Biochemist: What surface does the nanobody cover on this unannotated protein from unclassified Lentimonas?

The target, possibly a single domain, is: MISRGDMERRIDLSAAMTASLSFDWKAASLEGSDVFYVEIDDDGGGSNLQTIDAADINSAWARETIDLSGFAFGADMKIRFNGEMSGNGDFVYLDNIVIE

The starting nanobody is: QVQLQESGGGLVQPGGSLRLSCAASGSISSIGDMGWYRQDPGKGRELVALISSRGRPNYAGSVKGRFTISRDNAKNTVYLEMSSLKPEDTAVYYCNALIREGDRPLRPFWGQGTQVTVSS

Co-folded model of the target and the binder:
């Protein structure tokens, strides 16, 4: 559950030829300027993978898969989940986060 | 094959303006986020501006109030209108878009880059 702030994981993709990021998500009670970003840092810097905002509110879990093959794979990559929510009841829920 | 093509870079004096364009072409089922990044030699790539498929912009603090991102979903094109340009805005600017080809997962694509130089 993310309301405000970020969560980050380091991963080593230096031996990978391909990779994808998959995650389950549910967006509850997003309003106005509420926004949630999925980001990746590779050796060349940070990039956005996905934006979730109030137009994406859902009542059931959804799963997203993003092919990472456009990035420079290295040993010190980071996947970041970053929320900018204004209200106490404004959350994005995350589960089953897989990098394979 | 999907391609992103940037245009609109060049040499401009401080205080000047430029408009960058980036068009996506190829077998595109949908486009998610589009954006602009920039890179100086020897430095990491820096986010400049993002725009979601629904049109929600997000800007780096260093360009907020001076740059405007927009998109035309009918043309699969993203724009960056840059004003009040400063020497520190000099960089290669890269277009980025998250694109679905056919029934494949969303995948990030990058343009080849366009040089912006701000100097007198």
């Amino acid at each position: 559950m993310i309301s405000r702030g970020d969560m980050e994981r380091r991963i080593d993709l230096s031996a990978a030829m391909t990779a994808s990021l998959s995650f389950d998500w549910k967006a509850a009670s997003l309003e106005g300027s509420d926004v949630f970003y999925v980001e990746i840092d590779d050796d060349g810097g940070g990039s956005n993978l996905q934006t979730i905002d109030a137009a994406d509110i859902n009542s059931a879990w959804a799963r997203e898969t993003i092919d990472l093959s456009g990035f420079a794979f290295g040993a010190d990559m980071k996947i970041r989940f970053n929320g900018e929510m204004s209200g106490n009841g404004d959350f994005v829920y995350l589960d089953n986060i897989v990098i394979e | 094959q999907v391609q992103l093509q940037e245009s609109g870079g060049g040499l401009v004096q401080p205080g000047g303006s430029l408009r960058l364009s980036c068009a996506a072409s190829g077998s595109i089922s949908s486009i998610g986020d589009m954006g602009w990044y920039r890179q100086d030699p020897g430095k990491g790539r820096e986010l400049v501006a993002l725009i979601s498929s629904r049109g929600r912009p997000n800007y780096a603090g260093s360009v907020k109030g001076r740059f405007t991102i927009s998109r035309d979903n009918a043309k699969n094109t993203v724009y960056l209108e840059m004003s009040s340009l400063k020497p520190e805005d000099t960089a290669v600017y890269y277009c980025n878009a998250l694109i679905r080809e056919g029934d494949r997962p969303l995948r990030p694509f990058w343009g080849q880059g366009t040089q912006v130089t701000v100097s007198s």

Structural biologist: It covers several strands and their adjoining loops, a surface mixing acidic, polar and hydrophobic side chains. Every structure and outcome here is a computer prediction, with nothing measured. Numbering runs sequentially along each chain, without an antibody scheme.

Biochemist: What does Asp33Asn/Arg56Met/Pro108Asn do, with an edit in each of the binder's CDRs?

Structural biologist: It ranks worse than the parent, our best design so far, which is presently the starting sequence. Neither has a reliable pose, so contacts offer no explanation.

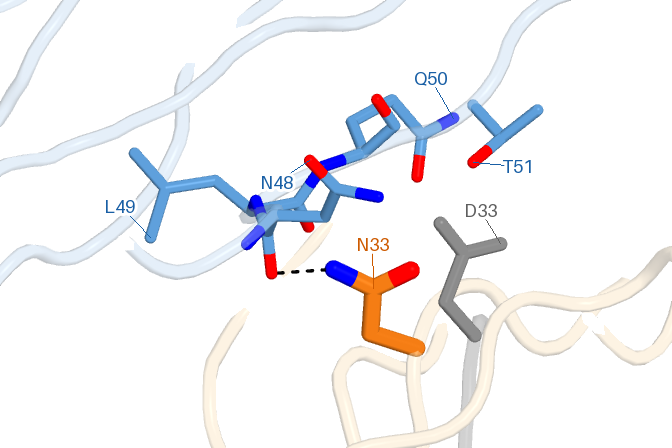
Asp33Asn near target Asn48, Leu49, Gln50 and Thr51, with the old side chain gray, the new one orange and target residues blue. Here and below, any dashes link polar atoms that lie close in one sampled model; the text goes by what most predictions agree on, which may be fewer bonds.

Biochemist: And Asp33Asn alone?

Structural biologist: That is predicted to be deleterious too. It removes a negative charge from CDR1, but the binder's placement stays uncertain.

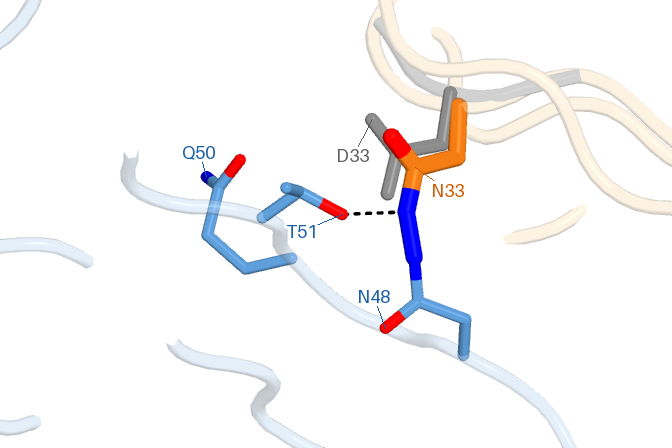
Asp33Asn with target Asn48, Gln50 and Thr51.

Biochemist: What about Arg56Lys in CDR2?

Structural biologist: The mutant ranks worse. Lysine keeps the charge with fewer hydrogen-bond donors, though without a trustworthy pose I can't say whether that matters.

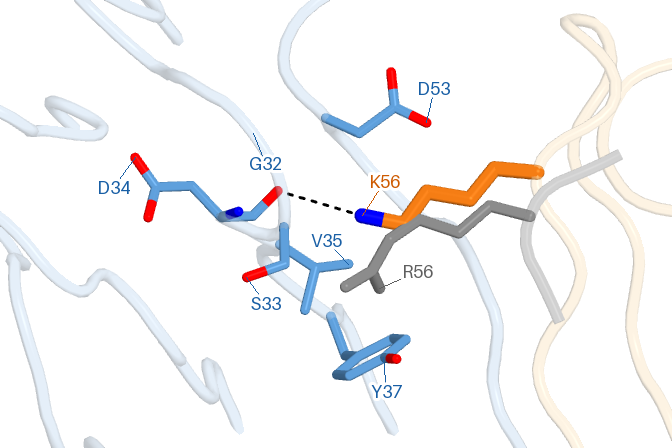
Arg56Lys with target Asp34, Val35, Tyr37 and Asp53.

Biochemist: How does Asp33Asn/Leu50Phe/Arg56Tyr fare?

Structural biologist: It is predicted to bind worse. CDR2 now carries two new aromatic rings, yet no clear pose emerges, and I can't apportion the blame.

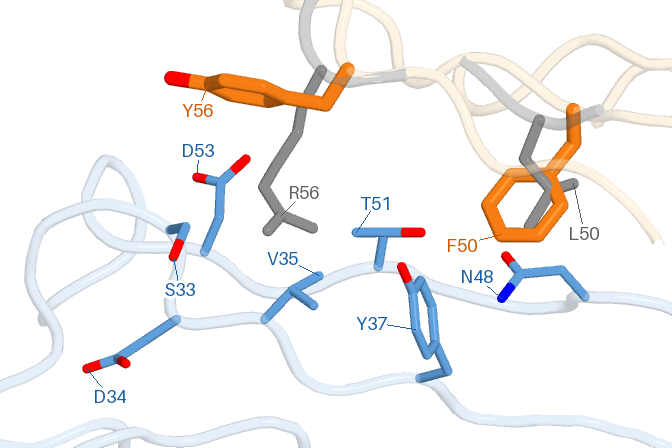
Arg56Tyr and Leu50Phe with target Val35, Tyr37, Asn48, Thr51 and Asp53.

Biochemist: And Pro105Lys in CDR3?

Structural biologist: It is predicted to destabilize the complex. Losing proline may loosen the loop, but the placement is again too doubtful to tell.

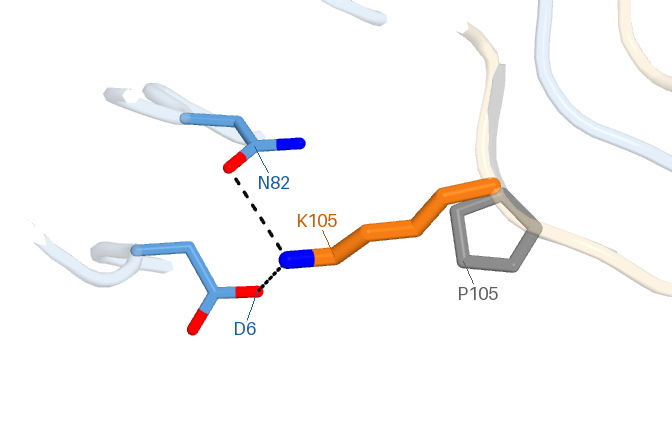
Pro105Lys with target Asp6 and Asn82, the old binder overlaid on the new pose.

Biochemist: What happens with Leu98Met, also in CDR3?

Structural biologist: The modelled interface improves greatly. A well-defined pose appears, with the binder's Met98 resting against target Leu49. Methionine is hydrophobic like leucine but unbranched and more flexible, so it plausibly fits this spot more easily. This mutant becomes the parent.

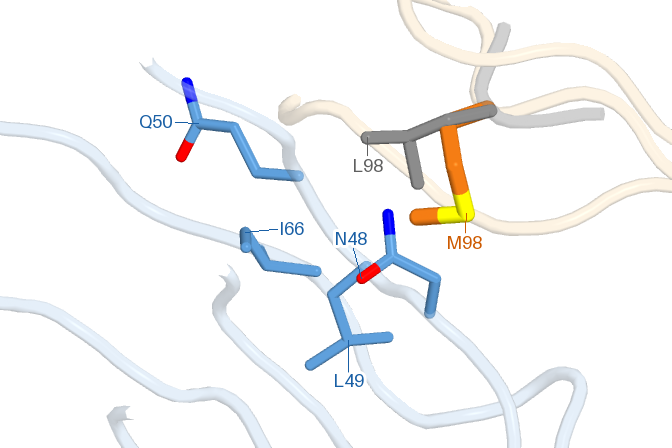
Leu98Met with target Asn48, Leu49, Gln50 and Ile66.

Biochemist: What does Asn58Asp do in CDR2?

Structural biologist: It is predicted to be neutral. The binder's Asn58 lies against target Tyr37 and hydrogen-bonds to it; aspartate keeps the bond but loses the packing. Elsewhere, binder Arg45 gains a hydrogen bond to the backbone of target Gly45, which may compensate. The parent stays.

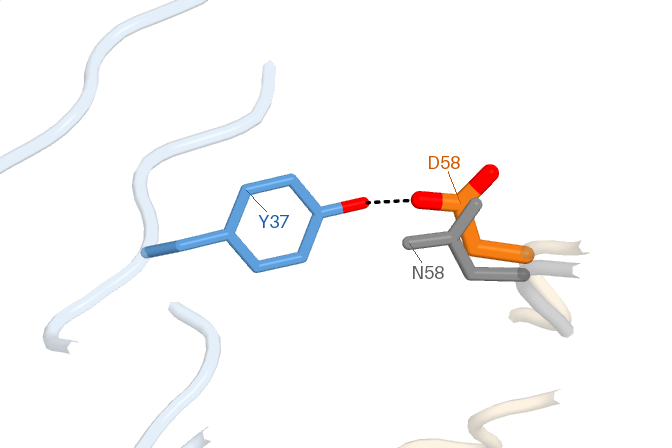
Asn58Asp with target Tyr37.

Biochemist: And Asp33Asn on this parent?

Structural biologist: It ranks far worse. The binder's Asp33 hydrogen-bonds to target Asn48 and Thr51, including the backbone of Thr51, and nestles against Gln50 and Thr51. Asparagine keeps much of this, but loses the backbone bond and the packing on Thr51. Binder Arg54 also loses its salt bridge to target Asp56. The site seems to prefer a carboxylate, which accepts hydrogen bonds through both oxygens.

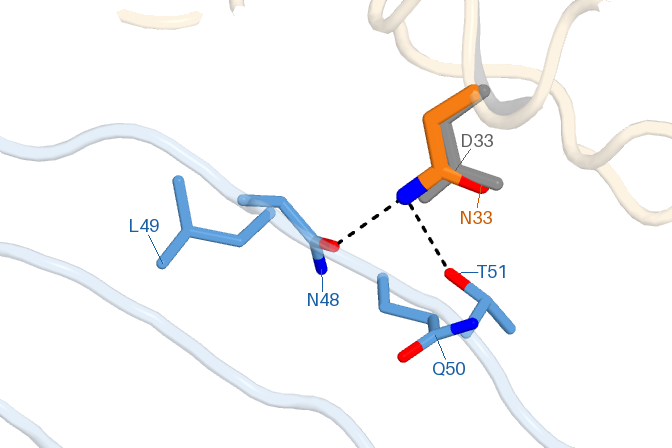
Asp33Asn with target Asn48, Leu49, Gln50 and Thr51.

Biochemist: What about Asp33Thr?

Structural biologist: The modelled interface deteriorates sharply, and no dependable pose remains. Threonine's short, branched, uncharged side chain probably cannot reproduce aspartate's bonds to target Asn48 and Thr51.

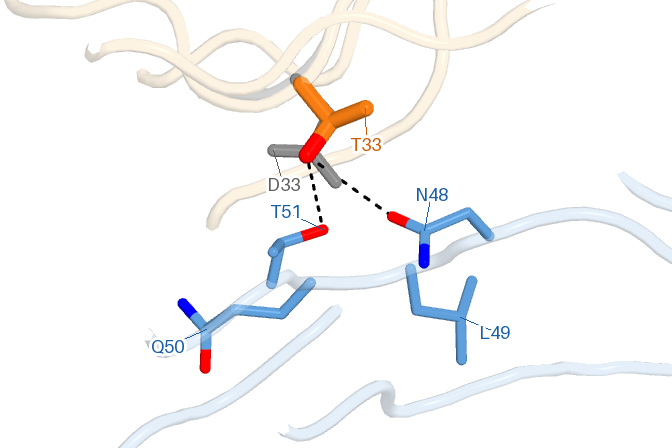
Asp33Thr with target Asn48, Leu49, Gln50 and Thr51.

Biochemist: How does Leu50Asn/Leu106Gln/Pro108Ile compare?

Structural biologist: It is predicted to stabilize the complex and becomes the parent. In CDR2, Asn50 sits against target Asn48, as leucine did. In CDR3, Gln106 retains the backbone-to-backbone hydrogen bond with target Asp67, while adding a hydrogen bond to Glu64 and packing against Ile66. Ile108 takes over proline's place on target Gly70 and Phe71.

Meanwhile, binder Asp33 loses its bond to target Asn48, and binder Asn58 its bond to target Tyr37. Glutamine's polar tip and nonpolar stem may suit its mixed surroundings, but the edits arrive together, so none can claim the gain.

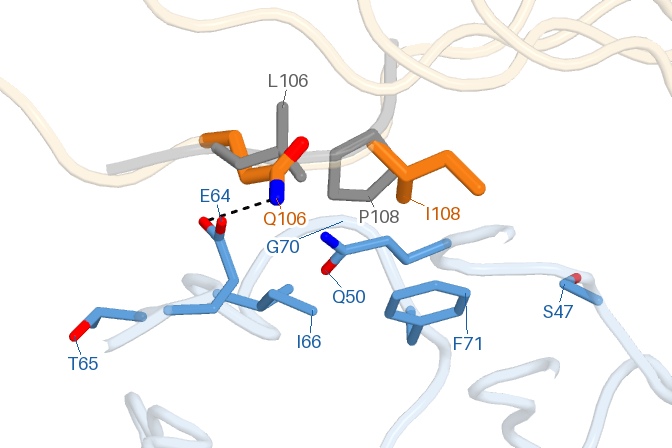
Leu106Gln and Pro108Ile with target Glu64, Thr65, Ile66, Gly70 and Phe71.

Biochemist: What about Arg100Lys in CDR3?

Structural biologist: It ranks about the same. The binder's Arg100 forms a salt bridge with target Glu64, whereas lysine makes no lasting contact with the target. That bridge apparently contributes little, as is common for exposed ion pairs. The parent keeps arginine.

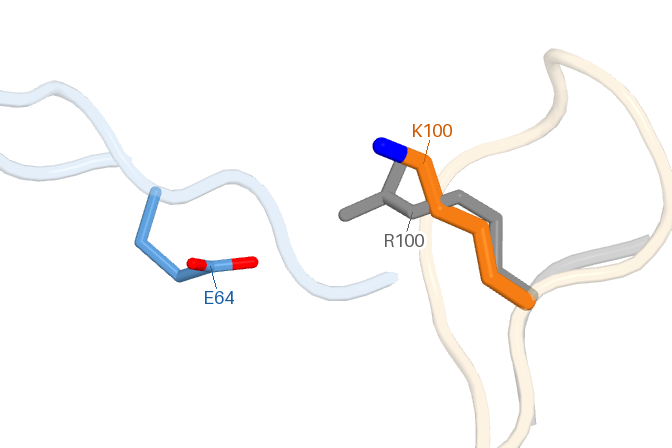
Arg100Lys with target Glu64.

Biochemist: And Ile108Lys?

Structural biologist: It is predicted to be strongly deleterious, and the pose becomes uncertain. The binder's Ile108 covers target Gly70 and Phe71, as proline does in earlier designs. Both are nonpolar, so the likely problem is putting a charge against a hydrophobic patch.

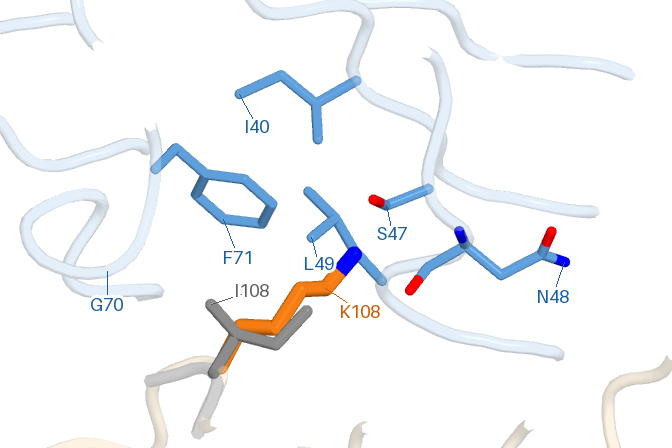
Ile108Lys with target Leu49, Gly70 and Phe71, the mutant overlaid on the earlier design's pose.

Biochemist: What does Asn58Arg do?

Structural biologist: It is predicted to bind better. The parent's Asn58 merely leans on target Tyr37. Arginine preserves that contact, forms a salt bridge with target Glu39 and hydrogen-bonds to target Asn48. Its length and positive charge seem to reach partners that asparagine and aspartate miss. This is the new parent.

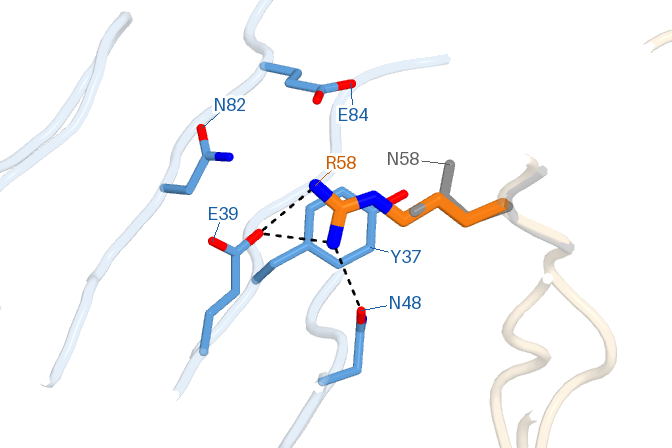
Asn58Arg with target Tyr37, Glu39 and Asn48.

Biochemist: And Ser52Gly in CDR2?

Structural biologist: The modelled interface is about as good as before. Serine packs against target Thr51, which glycine only grazes. Nearby, binder Asn50 gains a hydrogen bond to Thr51. Binder Arg56 gives up its packing and salt bridge with target Asp53, instead touching Thr51 and bonding to the backbone of target Asp34. These exchanges seem to cancel, and serine stays.

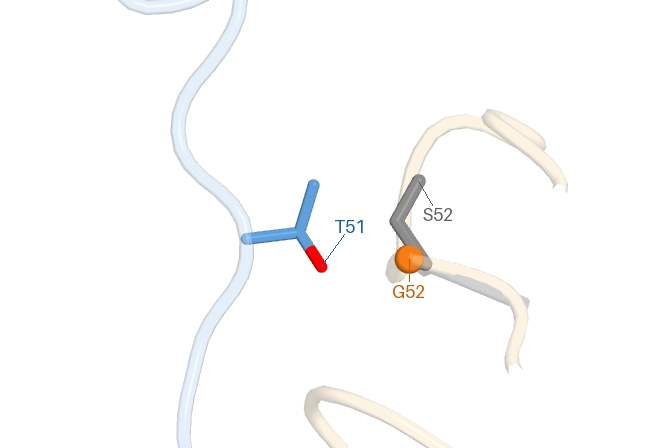
Ser52Gly with target Thr51.

Biochemist: How about Arg58Tyr?

Structural biologist: The mutant ranks much worse. Tyrosine hardly meets target Tyr37, and the links to target Glu39 and Asn48 vanish. A rigid, neutral ring apparently cannot replace arginine's flexible reach and charge. Size may also matter, since the smaller asparagine does pack there.

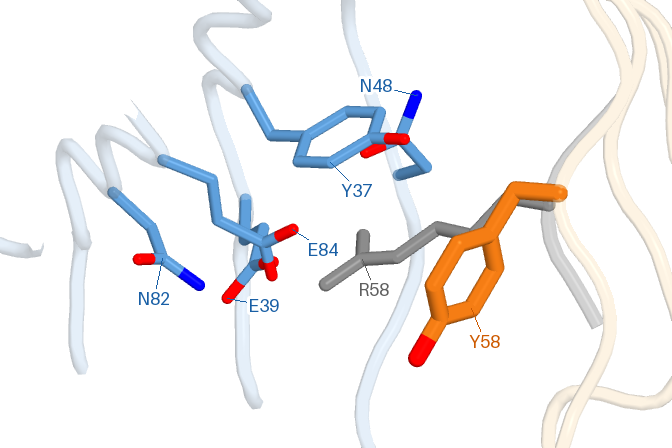
Arg58Tyr with target Tyr37, Glu39 and Asn48.

Biochemist: And Asp33Leu?

Structural biologist: It is predicted to destabilize the complex severely. Leucine lies against target Asn48, Leu49 and Gln50, but cannot make aspartate's hydrogen bonds to Thr51. Binder Asn50 gains a bond to target Asn48, while binder Ser52 loses contact with target Thr51, and binder Met98 with target Ile66. As with asparagine and threonine, losing the carboxylate seems to be the cost.

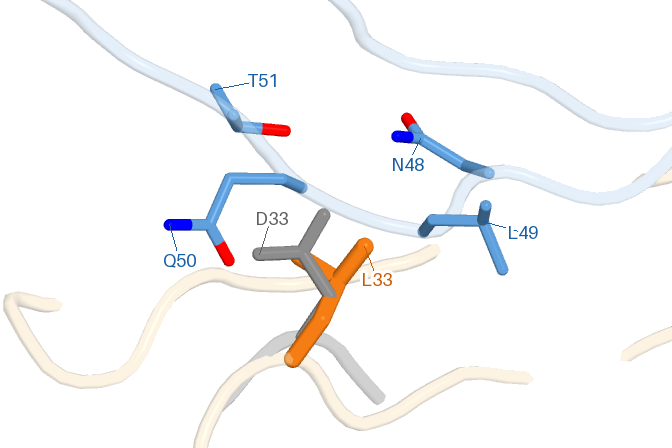
Asp33Leu with target Asn48, Leu49, Gln50 and Thr51.

Biochemist: Which design comes out best overall?

Structural biologist: The one carrying Leu50Asn/Asn58Arg/Leu98Met/Leu106Gln/Pro108Ile. It ranks far better than the start and has a confidently predicted interface.

Its sequence is: QVQLQESGGGLVQPGGSLRLSCAASGSISSIGDMGWYRQDPGKGRELVANISSRGRPRYAGSVKGRFTISRDNAKNTVYLEMSSLKPEDTAVYYCNAMIREGDRPQRIFWGQGTQVTVSS

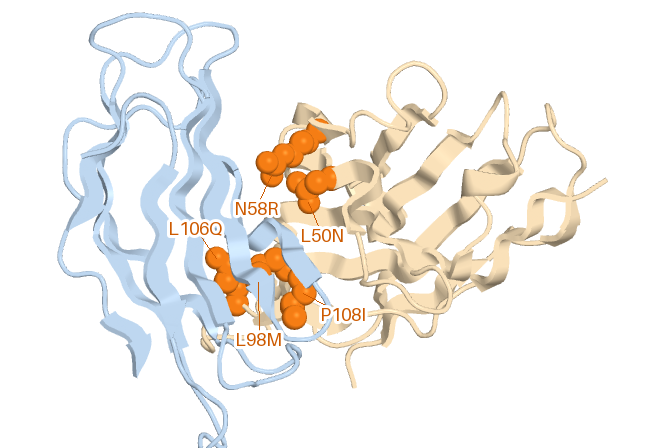
The final complex, with the target pale blue, the binder pale orange and side chains that differ from the start as orange spheres.

Biochemist: So what does this target want from a binder?

Structural biologist: The predictions favor aspartate at binder position 33 to hydrogen-bond with target Thr51, flexible methionine at 98 against target Leu49 and Ile66, and arginine at 58 to reach target Glu39 and Asn48. They also favor a nonpolar residue at 108 over target Gly70 and Phe71. Asn50, Gln106 and Ile108 improve the ranking as a set.

Binder Arg45, Arg54 and Arg56 pair with target Asp42, Asp56 and Asp53, respectively, though the worth of each bridge is unproven. Binder positions 52 and 100 tolerate glycine and lysine, respectively. The predictions argue against asparagine, threonine or leucine at 33, tyrosine at 58 and lysine at 108: even on this acidic target, a positive charge seems to help only where it finds a partner.